The target was holo-[acyl-carrier-protein] synthase from Planctomycetota.

Target sequence: MEIIAHGIDLVDCPRIAKMLDDHGQRFLDRVFTPAEQAYARSHKKNMVEKLSGRFAAKEAILKLIGTGWRGKIAWTDIEVINNDLGQPQVTLCGEVKEHATRMGITAVSVSITHAADFAIASAVAITHK

Starting antibody Fv, with each chain numbered sequentially: VH: EVQLVESGGGLVQPGGSLRLSCATSGFTFDIYFLSWVRQAPGKGLVWIGEVNSANGEINYTPSLKDQFTISRDNAKNTLYLQMNSLRAEDTAVYYCTRSAIASDPAYLQGTGYWGQGTLVTVSS VL: DIQMTQSPSSLSASVGDRVTITCRASQDISDYLNWYQQKPGKAPKLLIYYADFLQSGVPSRFSGSGSGTDFTFTISSLQPEDIATYYCQQSYDTPLTFGQGTKLEIK

Computed backbone of the complex, before any changes:
Amino acid sequence: MEIIAHGIDLVDCPRIAKMLDDHGQRFLDRVFTPAEQAYARSHKKNMVEKLSGRFAAKEAILKLIGTGWRGKIAWTDIEVINNDLGQPQVTLCGEVKEHATRMGITAVSVSITHAADFAIASAVAITHK
Amino acid sequence: EVQLVESGGGLVQPGGSLRLSCATSGFTFDIYFLSWVRQAPGKGLVWIGEVNSANGEINYTPSLKDQFTISRDNAKNTLYLQMNSLRAEDTAVYYCTRSAIASDPAYLQGTGYWGQGTLVTVSS
Amino acid sequence: DIQMTQSPSSLSASVGDRVTITCRASQDISDYLNWYQQKPGKAPKLLIYYADFLQSGVPSRFSGSGSGTDFTFTISSLQPEDIATYYCQQSYDTPLTFGQGTKLEIK
């Protein structure tokens, strides 16, 4: 087992708030899965913070995979949902999963934190061989 | 304020070479997609290629990749276009461009910033 | 490469008219379609991104619609300052390709 890739991303929460204000449900549907949206809505006063954390996690994972944000990779190909212990869990599908598999990635771990108006996520990809 | 200023255009003979520069300011240079686009007189826009600053990848329009080379100097915040074996059909205004966002969903925004362009004329 | 076909190549309209320009992609590009305005002697200006999101500072008479392969750009009430050439561009995959342009003139 070894670490084969790493990504980190910083997200300005007010920018996520502006995207939500300007584009509403269309923004949510194009970036977040239904489960991620439900999670963020359940944290009413912290909804933007939770969305920003998921967004930062997705960006960190896209960086470690090494492909850009071009349309051939959908944001919803990456899902970040907390387990019962509150730990974020990553599920990959679509082109993101296929590319990760070609890289030999067997697991991705992510950590998310918030400070002031920022969300930060770090993602680590490992191979098991 | 985001600025992109192209330079290095001018008159060149067929078969010649030219290097264009794009001086940038007002943003963190190495975290955006930076591109070259050209427009022949009276014609449409043609994307030449880009640098993906997130992973360092450079992509070209396939028919142009043998003739053009994109490079950058992060210390000088400058993007370059090396053009070789120029022909009359390469006569155009050459634009330097930047994506609207780097670390956010760039696919939600198009090419948000354009320089003024620099004219390259290939003629005897 | 993804080819973008714009229609019409030119059109004339009167001030106040509703103007519609279409753009067709050679393959499904989802919503990764942008619209630019270029006035003579000027660099292009981004108006609409992601098919129908209005760029900041762009007047509300401009709009976009569509998804997949067929996209539409609309000016709800043409103004004299809207004389320009309009381009669509896909940002789904490299090379990023433009439509051939639509030259808009006032009658």

All structures and binding effects described here were predicted by computation rather than measured in a laboratory.

## Mutant 1: light Y50S

Light Y50S, in CDR-L2, left predicted binding unchanged. The tyrosine had packed against target R30 and shared a backbone hydrogen bond with it. Serine lost the packing but kept the bond, suggesting that the ring contributed little in this pose. The starting design remained the incumbent.

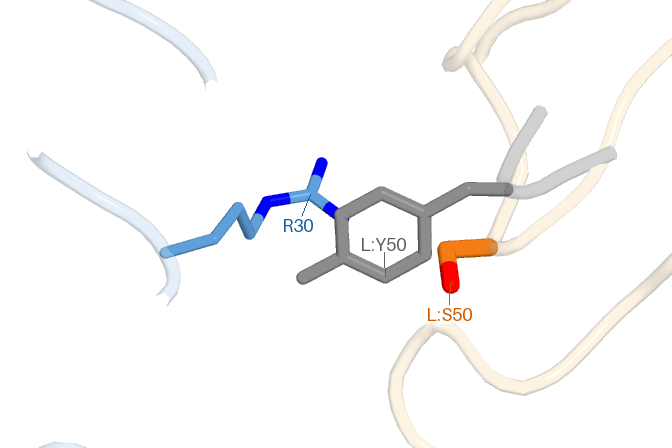
Light Y50S beside target R30, with the old side chain in gray, the new one in orange and target residues in blue. Here and below, any dashes link polar atoms that lie close in one sampled model; the text goes by what most predictions agree on, which may be fewer bonds.

## Mutant 2: heavy N55Q

Heavy N55Q, in CDR-H2, was expected neither to help nor to hurt. Asparagine had hydrogen-bonded to the backbone of target G66, whereas the longer glutamine only grazed target I65 through G68. Heavy Y107 also stopped packing on target W75. Neither lost contact seemed essential, and the incumbent stayed.

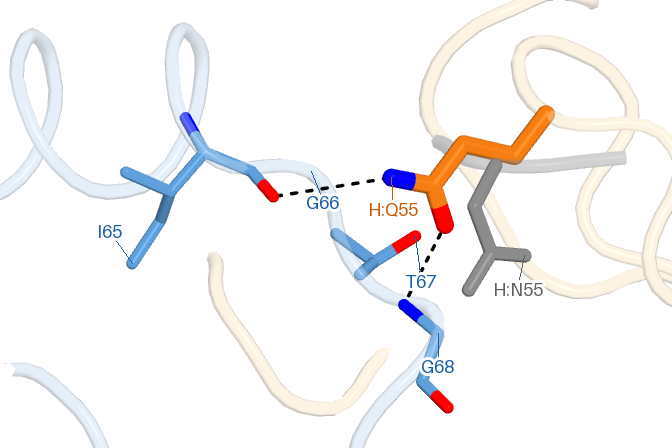
Heavy N55Q near target I65 through G68, with the old binder laid onto the new pose.

## Mutant 3: heavy N55Y

With heavy N55Y, predicted binding was again unchanged. Tyrosine exchanged the hydrogen bond to target G66 for packing against target K63 and G66. Since both a longer amide and an aromatic ring were tolerated, this position appeared undemanding. The incumbent kept its asparagine.

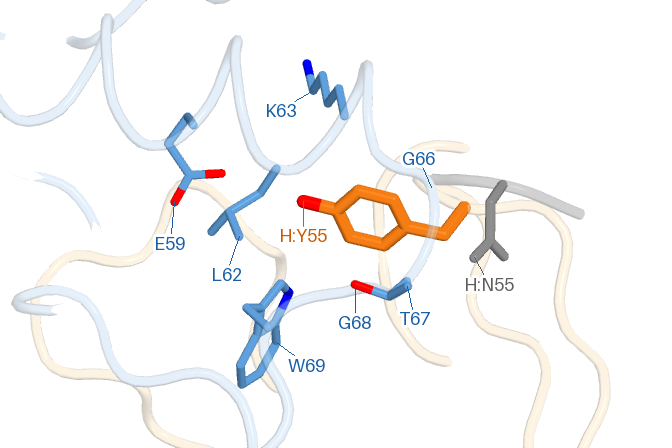
Heavy N55Y among target E59, L62, K63 and G66 through W69.

## Mutant 4: light D31A

Light D31A, in CDR-L1, was level with the incumbent by the score. Aspartate had packed on target R30 and formed a salt bridge with it, but alanine made only slight contact. Light F53 also lost its packing on target R26. Light D52 offered R30 another acidic partner, which may have made D31 dispensable. The edit was not retained.

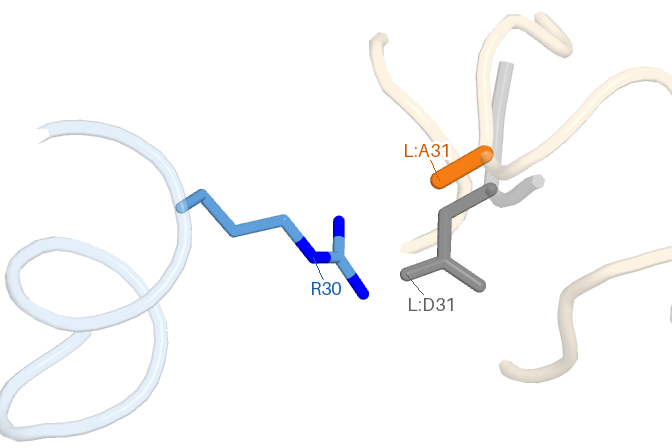
Light D31A next to target R30.

## Mutant 5: light Y92K

Light Y92K, in CDR-L3, was expected to give a weaker binder. Tyrosine had packed on target G71 and K72, with a hydrogen bond joining its backbone to that of G71. The mutant had no reliable pose, so its contacts could not be read. Repulsion between the new lysine and target K72 was a plausible cause. The incumbent stood.

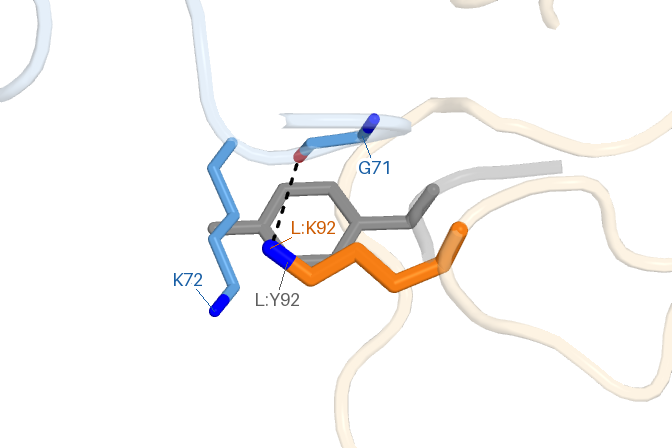
Light Y92K with target G71 and K72.

## Mutant 6: heavy I101E and L108M

Heavy I101E and L108M, both in CDR-H3, together left predicted binding unchanged. Neither residue at heavy 101 touched the target consistently. Heavy L108 had packed on target M19 and F27, while the more flexible methionine merely brushed target L62. Heavy Y107 lost its packing on target W75 as well. The contacts did not explain why shedding this hydrophobic packing cost so little. Neither edit was kept.

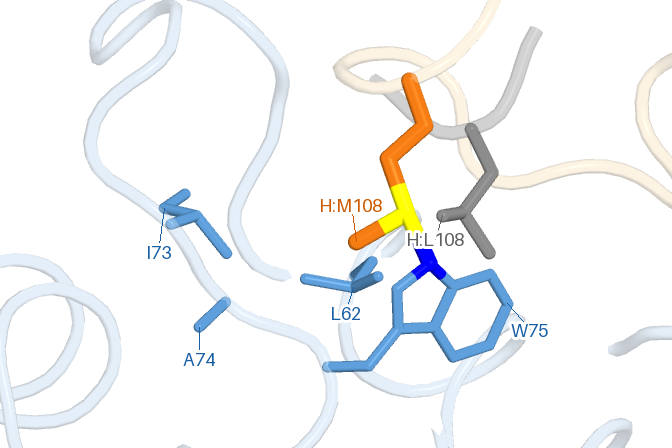
Heavy L108M near target L62, I73, A74 and W75, with the old binder laid onto the new pose.

## Mutant 7: heavy F33Y and I101D

Combining heavy F33Y, in CDR-H1, with heavy I101D produced no expected gain or loss. Tyrosine preserved the aromatic packing on target R70 and also reached target G68. The aspartate, like the isoleucine before it, found no steady partner. The pose shifted and light F53 lost its packing on target R26, possibly offsetting the added contact. The incumbent was retained.

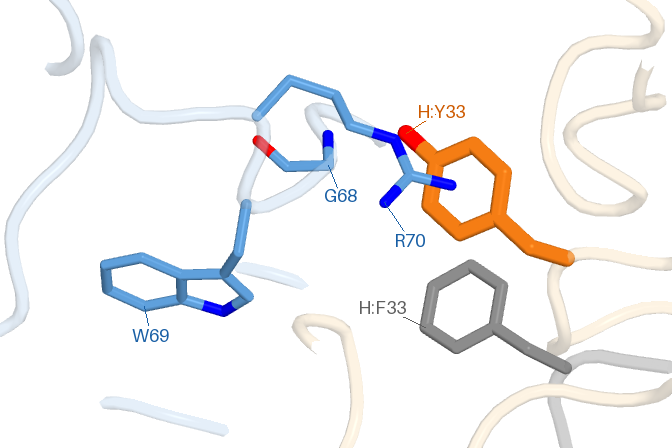
Heavy F33Y beside target G68, W69 and R70.

## Mutant 8: heavy I101L and light Y92W

The mutant carrying heavy I101L and light Y92W matched the incumbent by the score. Leucine gave heavy 101 a packing partner in target T67. Tryptophan still covered target G71 and K72, but the backbone hydrogen bond to G71 was gone. Elsewhere, heavy F33 gained packing on target G68, and light F53 lost it on target R26. These changes may have balanced out, and neither edit was carried forward.

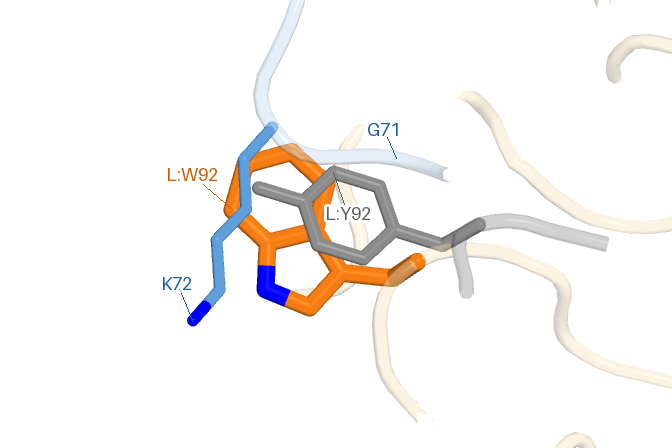
Light Y92W against target G71 and K72.

## Mutant 9: heavy E50W

Heavy E50W, in CDR-H2, reduced predicted binding. Glutamate had formed a salt bridge with target R70, which also lay against heavy F33 and light L96. No dependable pose emerged for the mutant. Tryptophan probably deprived the arginine of its countercharge and may have crowded it too. The incumbent kept E50.

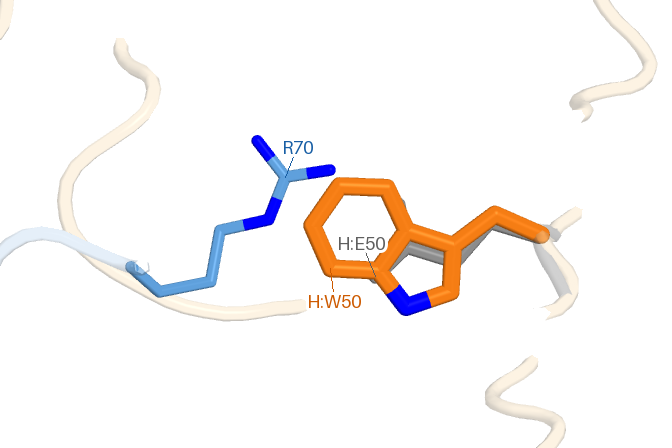
Heavy E50W and target R70, with the mutant laid onto the earlier design's pose.

## Mutant 10: heavy S103A

Heavy S103A, in CDR-H3, improved predicted binding. Serine had only skimmed target D9, E59 and W69, and alanine made just a slight contact with E59. The larger change was a shift in pose. Heavy N52 gained a hydrogen bond to the backbone of target G66, heavy A54 packed on G66, and light Y32 packed on target W69. Packing was lost between heavy Y107 and target W75, light F53 and target R26, and light Y92 and target K72.

Removing a hydroxyl that had no hydrogen-bond partner on the target may have let the antibody settle more favorably. This mutant became the incumbent.

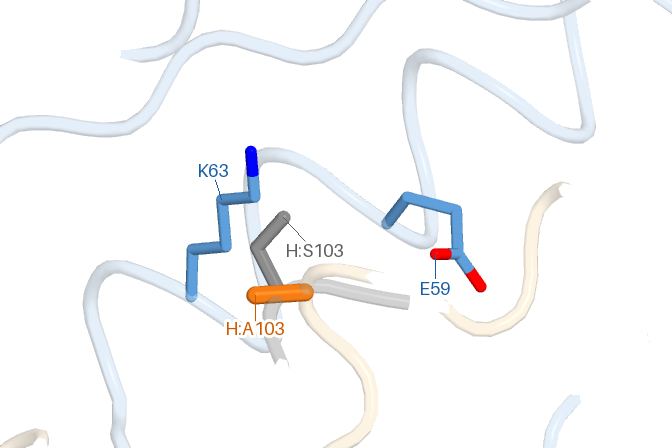
Heavy S103A near target E59 and K63, with the old binder laid onto the new pose.

## Mutant 11: heavy A103S and D104T

Heavy A103S with heavy D104T was inferior by the score. In the incumbent, both positions only grazed target E59, and D104 no longer made its starting salt bridge with target R15. The restored serine brushed target K63, while threonine packed on target K63 and T67.

The pose moved again. Heavy F33 and N52 engaged target T67, and heavy P105 packed on target L62, but the contacts gained with S103A disappeared. That pattern pointed toward the reversion, although threonine's share could not be separated. The incumbent stayed.

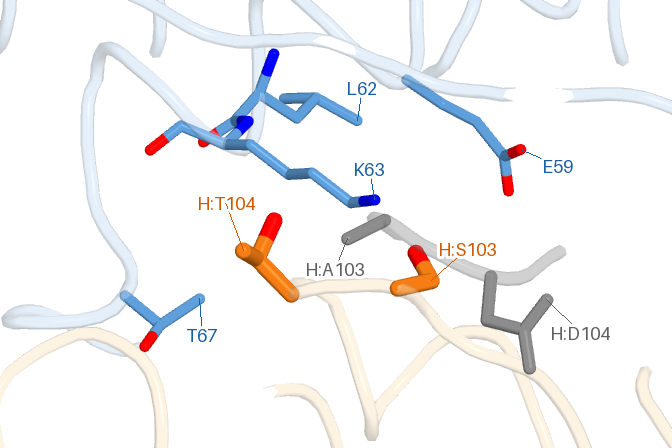
Heavy A103S and D104T near target E59, L62, K63 and T67, with the old binder laid onto the new pose.

## Mutant 12: heavy A102L and light Y92S

Predicted binding was unchanged by heavy A102L with light Y92S. In CDR-H3, alanine had packed on target L62 and W69, whereas leucine lay against target E59 and L62. Serine at light 92 gave up packing on target G71 but kept the backbone hydrogen bond and added another to that glycine's backbone. Light D52 gained packing on target R26. A small polar residue therefore seemed able to stand in for the ring, at least in this pairing. Neither edit was adopted.

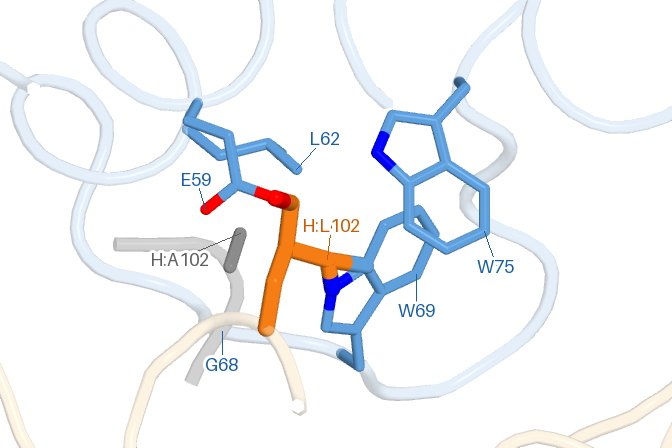
Heavy A102L among target E59, L62, G68, W69 and W75.

## Mutant 13: light F53L and Y92W

Light F53L and Y92W together were expected to hurt binding. In CDR-L2, phenylalanine had spanned target M19, H23, F27 and R30, but the smaller leucine reached only M19 and H23. Tryptophan retained the backbone hydrogen bond and packing at target G71 and added packing on target K72. Because Y92W had been tolerated in mutant 8, losing the F53 ring was the likelier cause, though neither edit was tested alone. The incumbent held.

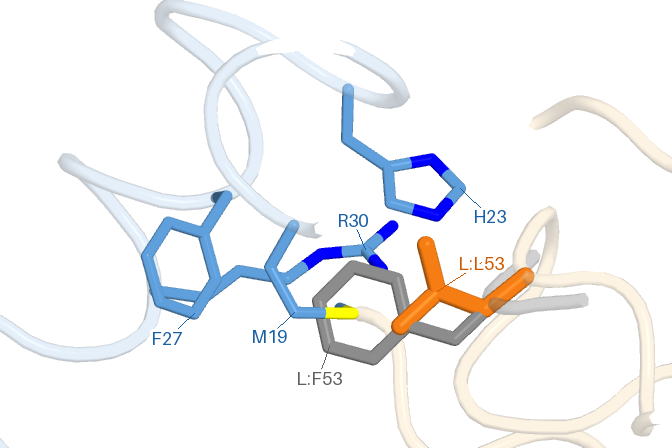
Light F53L facing target M19, H23, F27 and R30.

## Mutant 14: heavy D104T and light Y32K

Heavy D104T with light Y32K, in CDR-L1, was expected to be a much stronger binder. Aspartate had sat in marginal contact with target E59, an awkward meeting of like charges. Neutral threonine packed on target F55, E59 and W75.

Light Y32 had packed on target W69, R70 and G71 and hydrogen-bonded to the backbone of target I73. Lysine kept the W69 and R70 packing and bonded to the backbones of both G71 and I73, a role suited to an amine that can donate to several carbonyls. Heavy A102 gained packing on target K63 and light Y92 on target K72, while heavy A54 lost its packing on target G66.

Neither edit could be credited alone. Threonine had found different partners in mutant 11, so its effect probably depended on context. Both edits joined S103A in the new incumbent.

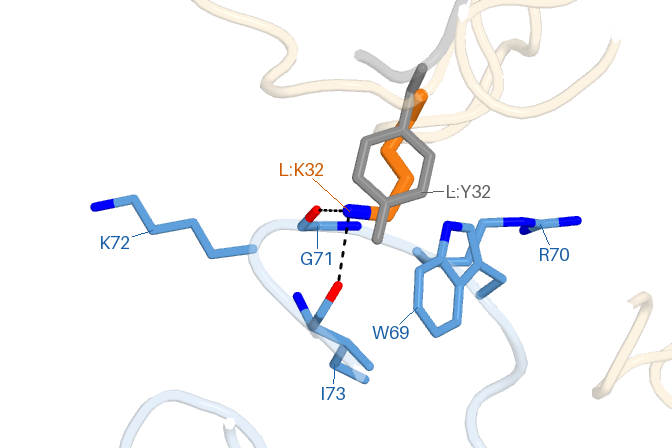
Light Y32K beside target W69 through I73.

## Mutant 15: heavy L108F and light L96K

Heavy L108F combined with light L96K greatly reduced predicted binding. In this pose, neither leucine nor phenylalanine at heavy 108 had a lasting target contact. Light L96, in CDR-L3, had packed on target R70, and lysine lost that contact. Heavy I31 also stopped packing on target K63. Replacing a hydrophobic neighbor of R70 with a positive charge was the likelier problem, although an indirect effect of L108F remained possible. Both edits were discarded.

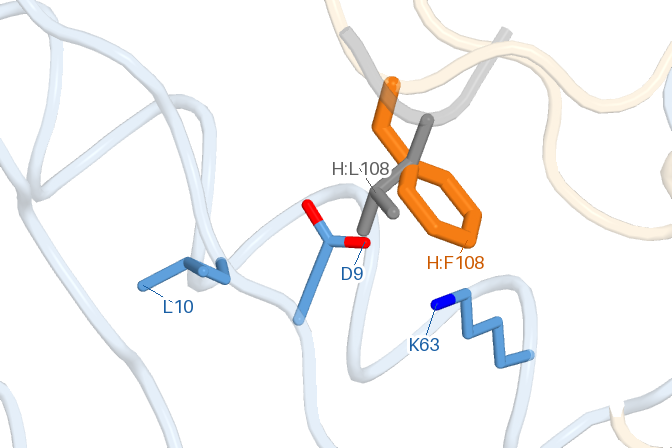
Heavy L108F with target D9, L10 and K63.

## Mutant 16: light S91D

Light S91D, in CDR-L3, made no difference to predicted binding. Serine had lightly touched target W69 and R70. Aspartate gained a backbone hydrogen bond with R70 but no salt bridge, so the added charge may have brought little benefit. The incumbent was kept.

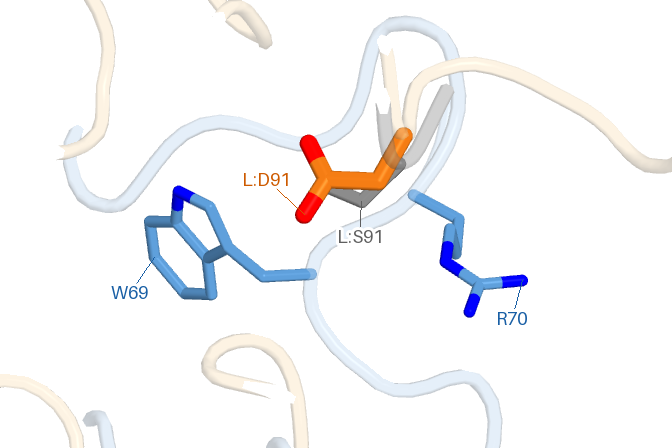
Light S91D beside target W69 and R70.

## What the predictions favored

The best design was mutant 14, carrying heavy S103A, heavy D104T and light Y32K. It was far superior to the starting design by the score, and its interface was modelled with moderate confidence.

Final sequence: VH: EVQLVESGGGLVQPGGSLRLSCATSGFTFDIYFLSWVRQAPGKGLVWIGEVNSANGEINYTPSLKDQFTISRDNAKNTLYLQMNSLRAEDTAVYYCTRSAIAATPAYLQGTGYWGQGTLVTVSS VL: DIQMTQSPSSLSASVGDRVTITCRASQDISDKLNWYQQKPGKAPKLLIYYADFLQSGVPSRFSGSGSGTDFTFTISSLQPEDIATYYCQQSYDTPLTFGQGTKLEIK

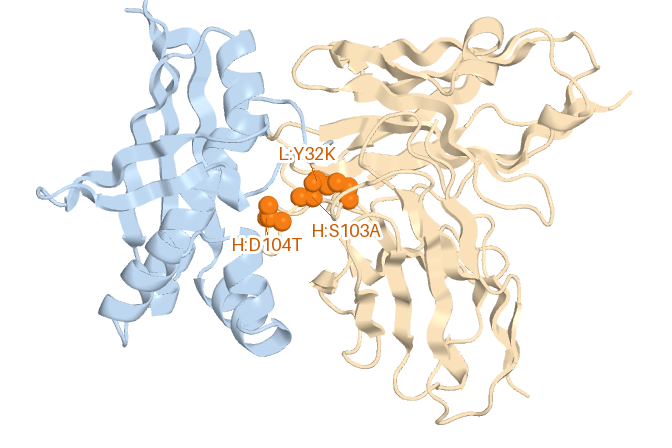
The final complex, with the target in pale blue, the binder in pale orange and side chains that differ from the start as orange spheres.

The predictions favored a close fit around the target loop from G66 to I73. Target R70 was held by an acid at heavy 50, an aromatic ring at heavy 33 and a hydrophobic side chain at light 96. The loop's backbone offered hydrogen bonds to heavy N52 and I101 and to light K32 and Y92.

In CDR-H3, small, nonpolar alanine was preferred to serine at heavy 103. With it in place, neutral threonine at heavy 104, against target F55, E59 and W75, was favored together with lysine at light 32. On the helix bearing target M19, H23, F27 and R30, a broad aromatic at light 53 appeared useful, alongside the acidic light D52 paired with target R26 and R30. Heavy 55 and light 31, 50 and 91 tolerated the edits tried.

The predictions argued against replacing heavy E50 with a bulky neutral residue and against lysine at light 92. Less certainly, they disfavored lysine at light 96 and a smaller side chain at light 53. Positive charge seemed to suit this basic loop where it could reach backbone carbonyls, and to be unwelcome where it replaced packing against the side chains of target R70 or K72.